# Tuning a minibinder against a bacterial PadR-family regulator

A tyrosine projecting from a target helix was the landmark of this site, with two methionines, an arginine and an aspartate of the starting binder gathered around it. The target was a bacterial transcription regulator PadR N-terminal domain-containing protein, and the binder was an 86-residue minibinder.

Target sequence: MRATSQFKKGALEMCVLDLVSKRDRYGYELTQIVNSFFSITEGALYPVLRRLVKEEYCYTYMKESPDGPSRKYYSITKSGEKYLRTLQADWKEFIVEVNKLMEEE

Starting binder: GLSKREAEELLADLARRISPDLRRAMANGFRRVINPDGSVNEDALMMLRMILDDYSPFTEESIEQIAREAAEDPEFAREQAELFAQ

All structures and binding outcomes here were predicted by computer, and none was measured. Each variant was made from the best design so far, called the parent sequence, and compared with it. Mutations were always in the binder.

## 1. M to F at position 50

M50, in the binder's third helix, lay among target residues G27, T31, L45 and Y46. Incorporating phenylalanine was predicted to reduce affinity, so methionine stayed. The variant could not be placed reliably on the target, leaving no contacts to interpret. A rigid ring may have fitted poorly where a flexible chain had been.

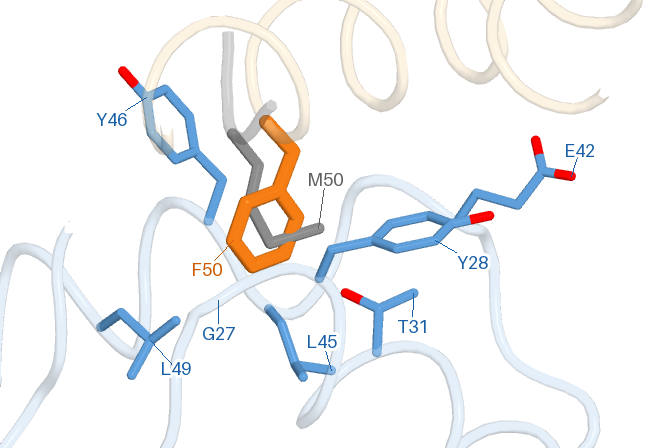
M to F at position 50, with the old side chain gray, the new one orange and target residues including G27, T31, L45 and Y46 blue. Throughout, dashed lines are the polar contacts of just the one model drawn; the text goes by what most predictions agree on, which may be fewer bonds.

## 2. E to D at position 60

E60, in the fourth helix, formed a salt bridge with target R50. Binding was modelled for aspartate, which helped, and this variant became the parent sequence. The salt bridge survived with a side chain one methylene shorter. The contacts alone did not explain the gain, though a shorter acid may give up less freedom on pairing.

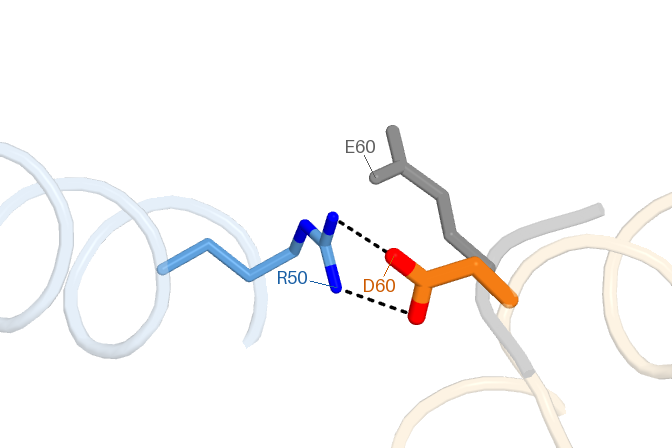
E to D at position 60, beside target R50.

## 3. L to V at position 22

L22, in the second helix, rested against target Y28. With valine in place, predicted engagement of the target improved, and the mutation was carried forward. V22 touched the same tyrosine, so no new contact accounted for the difference. Perhaps the smaller hydrophobic group sat more comfortably against the ring.

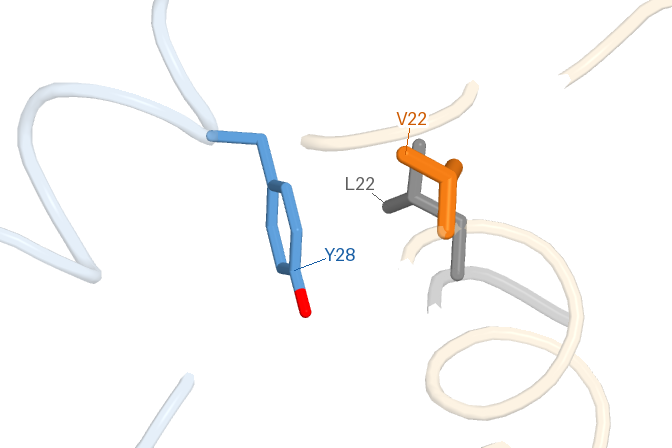
L to V at position 22, beside target Y28.

## 4. M to T at position 46

The binder's M46, in the third helix, spanned target G43, Y46 and P47. The variant carrying threonine roughly matched the parent sequence in predicted binding and was not adopted. Threonine still reached G43 and Y46 but no longer P47, suggesting that the proline contact contributed little.

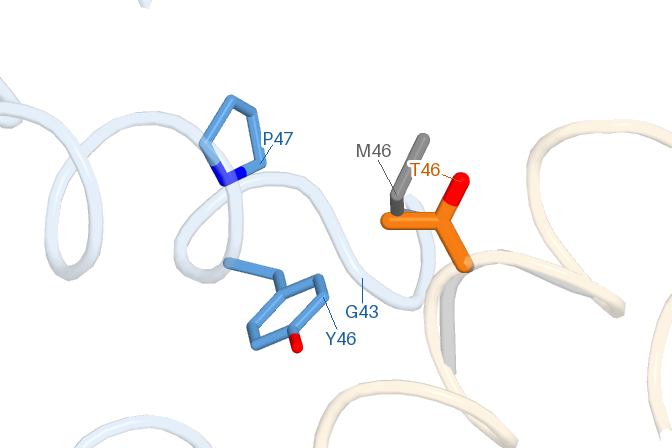
M to T at position 46, with target G43, Y46 and P47.

## 5. M to F at position 47

In the parent sequence, M47 of the third helix leaned only on target E42. With phenylalanine, the binder was expected to bind more tightly, and F47 joined D60 and V22 in the parent sequence.

The ring touched both Y28 and E42 of the target. Elsewhere, binder D43 gained hydrogen bonds to target T41 and the backbone of G43, while binder D53 gained one to target Y46. The ring probably filled its space better and settled the helix into a position that suited these polar contacts.

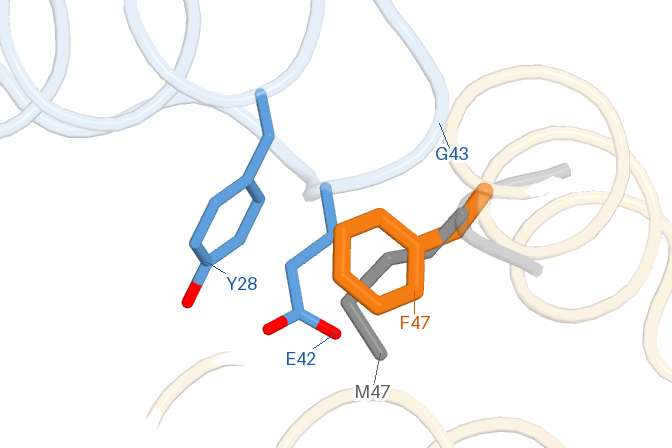
M to F at position 47, with target Y28, E42 and G43.

## 6. R to K at position 23

R23, in the second helix, had no lasting contact with the target. Incorporating lysine left predicted affinity about the same, and arginine was retained. Lysine found no regular partner either, so little effect was to be expected from trading one positive charge for another.

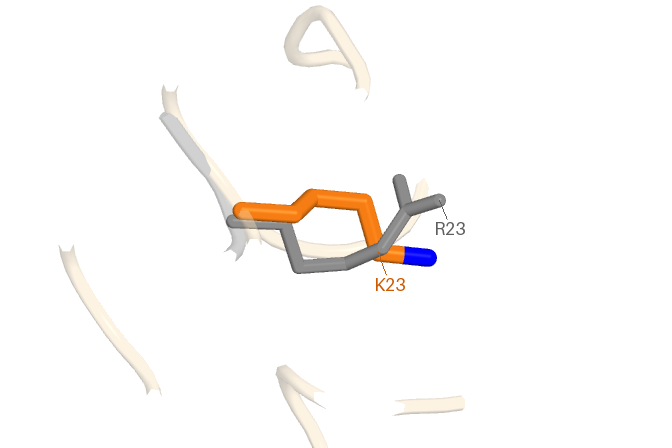
R to K at position 23, with no target residue near enough to be drawn.

## 7. Y to M at position 55

Y55, in the loop after the third helix, lay against target P69 and R71. Methionine was evaluated there and hurt predicted binding, so it was dropped.

M55 kept the proline contact but lost the arginine. Binder D54 picked up a contact with target G27, and binder S56 a backbone hydrogen bond with target S70, but these did not compensate. The flat tyrosine side chain was probably a better partner for R71.

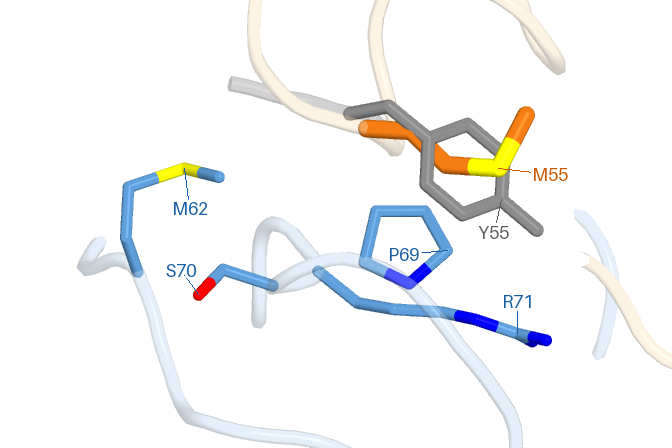
Y to M at position 55, with target M62, P69, S70 and R71.

## 8. I to Y at position 18

I18, in the loop after the first helix, only grazed target P69. With tyrosine in place, the target was predicted to be engaged less well, and isoleucine stayed. The new ring actually made fuller contact with the proline, so the contacts did not explain the loss. Its bulk may have been awkward for the binder's loop.

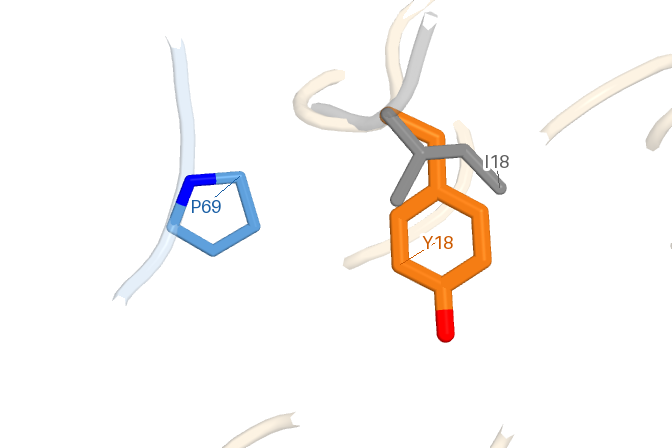
I to Y at position 18, beside target P69.

## 9. M to Y at position 50

By this point, M50 touched target G27 and Y46. The variant carrying tyrosine fell far below the parent sequence in predicted binding and was discarded.

Y50 contacted target G27, T31, E42, L45, Y46 and L49, and hydrogen-bonded to T31 and the G27 backbone. However, binder A25 lost touch with target Y28, and binder D43 lost its hydrogen bonds to target T41 and G43. Since phenylalanine had also fared worse here, an aromatic ring was probably too bulky to fit without disturbing the surrounding interface.

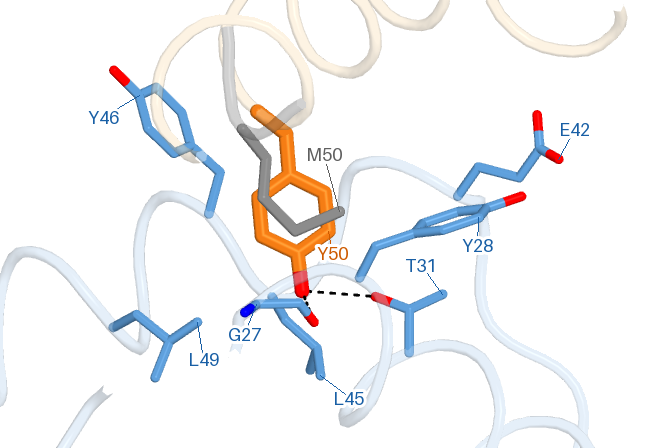
M to Y at position 50, among target residues including G27, T31, E42, L45, Y46 and L49.

## 10. I to Y at position 51

I51, in the third helix, sat against target Y28. With tyrosine, the binder was expected to bind far less tightly, so the parent sequence stood. Y51 still touched Y28, but binder D43 lost its hydrogen bonds to target T41 and G43, and binder M50 came away from target G27. The larger side chain may have wedged the helix out of position.

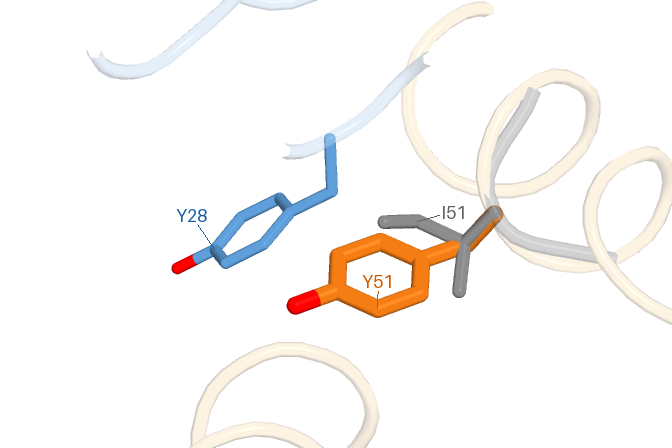
I to Y at position 51, beside target Y28.

## 11. D to I at position 43

The binder's D43, early in the third helix, touched target T41 and hydrogen-bonded to both it and the backbone of G43. Incorporating isoleucine was predicted to reduce affinity sharply, and aspartate was kept.

I43 lay against target T41 and E42, but a hydrocarbon side chain cannot accept hydrogen bonds. Binder M50 traded target G27 for T31, and binder D53 lost its hydrogen bond to target Y46 and its packing against K72. Removing a polar anchor seemed to unsettle much of the helix.

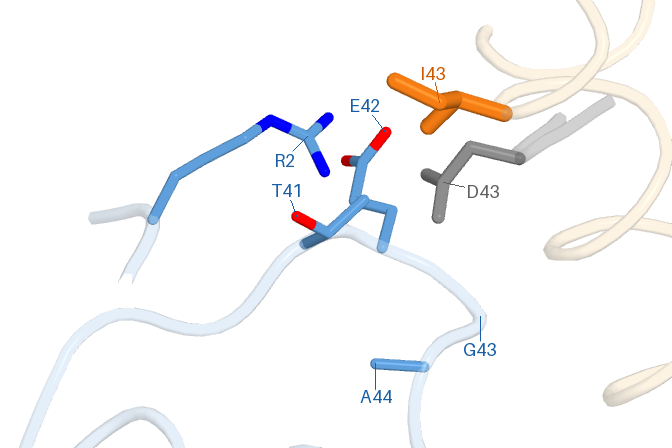
D to I at position 43, with target R2, T41, E42, G43 and A44.

## 12. D to H at position 43

The same aspartate, bonded to target T41 and G43, was next changed to histidine. This mutation hurt modelled binding and was not kept.

H43 touched T41 but made neither hydrogen bond. Binder M50 and D53 changed contacts as they had with isoleucine, while binder D54 gained one with target G27. Polarity alone appeared insufficient, and the site probably favored the short reach and geometry of aspartate's carboxylate.

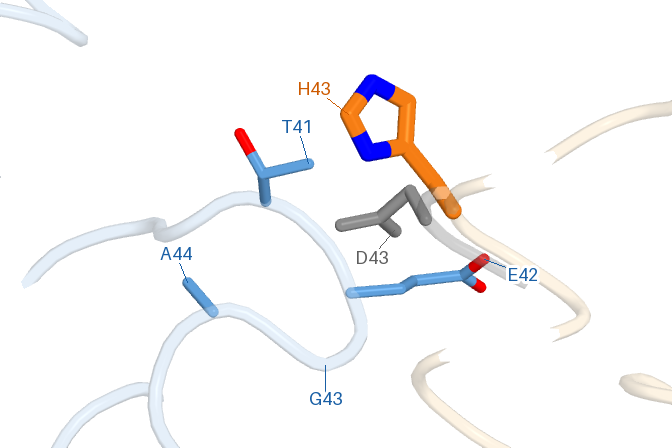
D to H at position 43, with target T41, E42, G43 and A44.

## 13. D to W at position 60

D60 held the salt bridge to target R50. With tryptophan in its place, predicted engagement was weaker, so aspartate remained. The indole only brushed the arginine. Aromatic rings can stack well with arginine, but this one apparently offered too little to replace the charge pair.

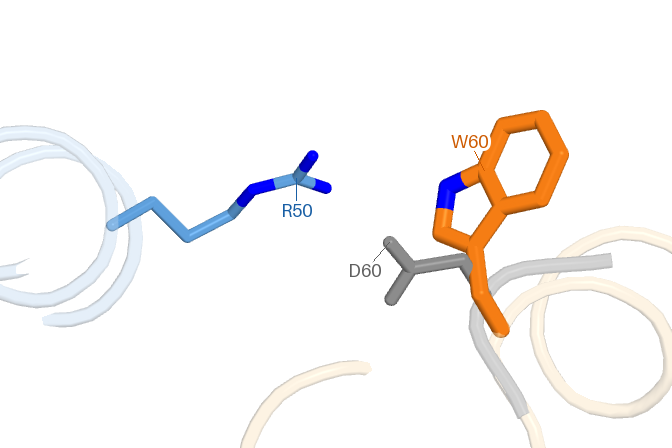
D to W at position 60, beside target R50.

## 14. D to M at position 53

D53, late in the third helix, touched target Y46 and K72, with a hydrogen bond to the first and a salt bridge to the second. The methionine variant underperformed the parent sequence in predicted binding and was set aside.

M53 retained only the packing against Y46. Binder M50 gained a contact with target T31, but binder D43 came close to the like-charged target E42. Losing both polar interactions was the likeliest cost, possibly compounded by that repulsion.

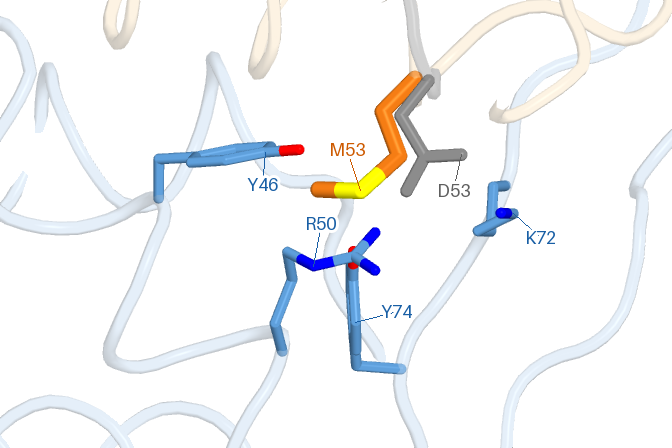
D to M at position 53, with target Y46, R50, K72 and Y74.

## 15. Y to F at position 55

This mutation removed only the hydroxyl from Y55, which rested on target P69 and R71. With phenylalanine, the binder was expected to bind less tightly, and tyrosine stayed.

F55 kept both contacts, so they offered no explanation. Methionine also lacked the hydroxyl, however, and Y55 had hydrogen-bonded to R71 in the starting design. The hydroxyl may therefore have mattered, although that bond was not seen in the parent sequence.

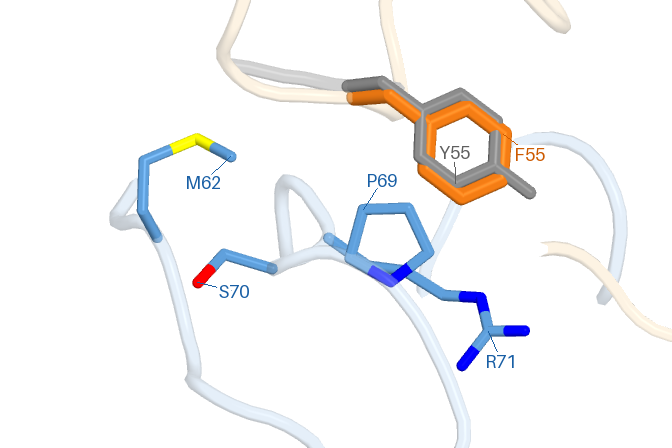
Y to F at position 55, with target M62, P69, S70 and R71.

## 16. M to L at position 46

Binder M46 still covered target G43, Y46 and P47. Incorporating leucine did not appreciably alter predicted affinity, and methionine was retained. L46 touched G43 and P47 but not Y46, while binder D53 gained a salt bridge with target R50. Together with the threonine result, this suggested a tolerant position.

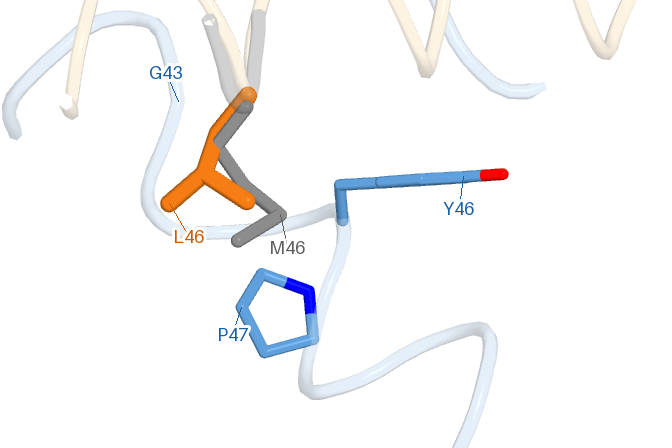
M to L at position 46, with target G43, Y46 and P47.

## 17. R to F at position 49

R49, in the third helix, lay along target Y46. Phenylalanine was evaluated and weakened predicted binding, so arginine stayed.

F49 still touched the tyrosine, but binder M46 lost its contacts with target Y46 and P47, and binder D53 lost its hydrogen bond to Y46. A rigid ring may have crowded neighbors that the flexible arginine accommodated.

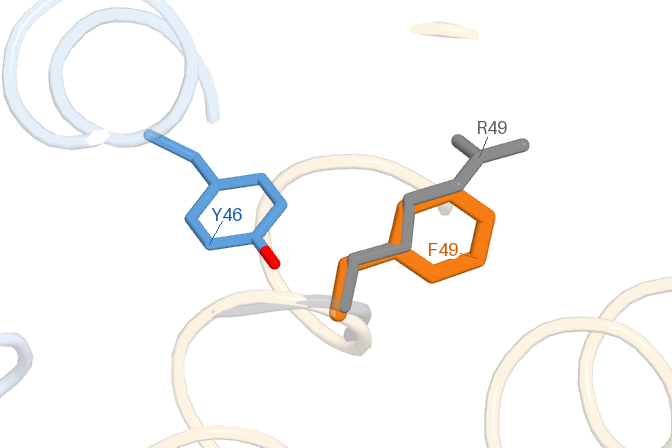
R to F at position 49, beside target Y46.

## 18. R to S at position 17

R17, in the first helix, touched target P69. The variant carrying serine was about level with the parent sequence in predicted binding and was not adopted. S17 still reached the proline, and binder D53 gained a salt bridge with target R50. Arginine's length and charge therefore seemed dispensable here.

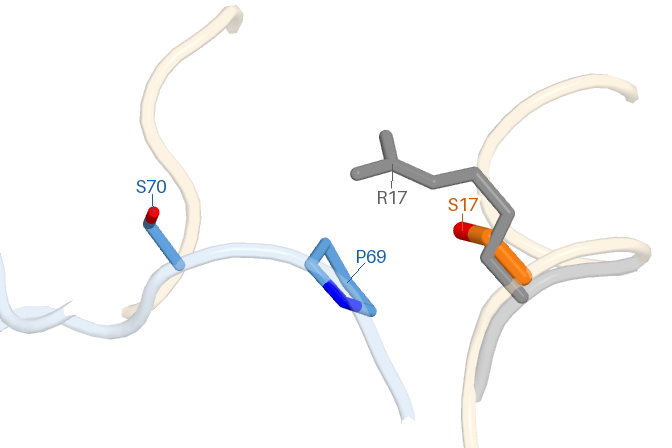
R to S at position 17, with target P69 and S70.

## The final design and what the target favored

The best design came from variant 5 and carried E to D at position 60, L to V at position 22 and M to F at position 47. It was predicted to bind far better than the starting binder, and its interface was modelled with confidence.

Final binder: GLSKREAEELLADLARRISPDVRRAMANGFRRVINPDGSVNEDALMFLRMILDDYSPFTDESIEQIAREAAEDPEFAREQAELFAQ

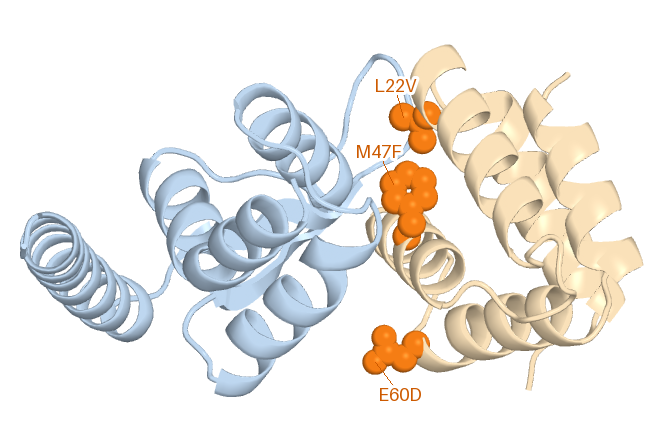
The whole final complex, with the target pale blue, the binder pale orange and the side chains that differ from the start as orange spheres.

The predictions favored an interface carried by the binder's third helix, with hydrophobic side chains of closely matched size. F47, I51 and V22 surrounded target Y28, while the flexible M50 lay against target G27 and Y46, and R49 flanked Y46. Just beyond the helix, tyrosine was preferred at position 55, against target P69 and R71.

Around that core, the predictions favored short acids on the binder: D43 for target T41 and the G43 backbone, D53 for Y46 and K72, and D60 for R50. Binder D54 hydrogen-bonded to the target backbone at G27, Y28 and K72, binder R32 paired with target E42, and binder D21 bonded to target Q32, though none of these three was varied. Binder positions 17, 23 and 46 tolerated the replacements tried.

The predictions disfavored aromatic rings at binder positions 18, 49, 50, 51 and 60, loss of the acids at 43 and 53, and loss of the hydroxyl at 55. Added bulk paid off only at position 47, where the surrounding hydrogen bonds improved along with the packing.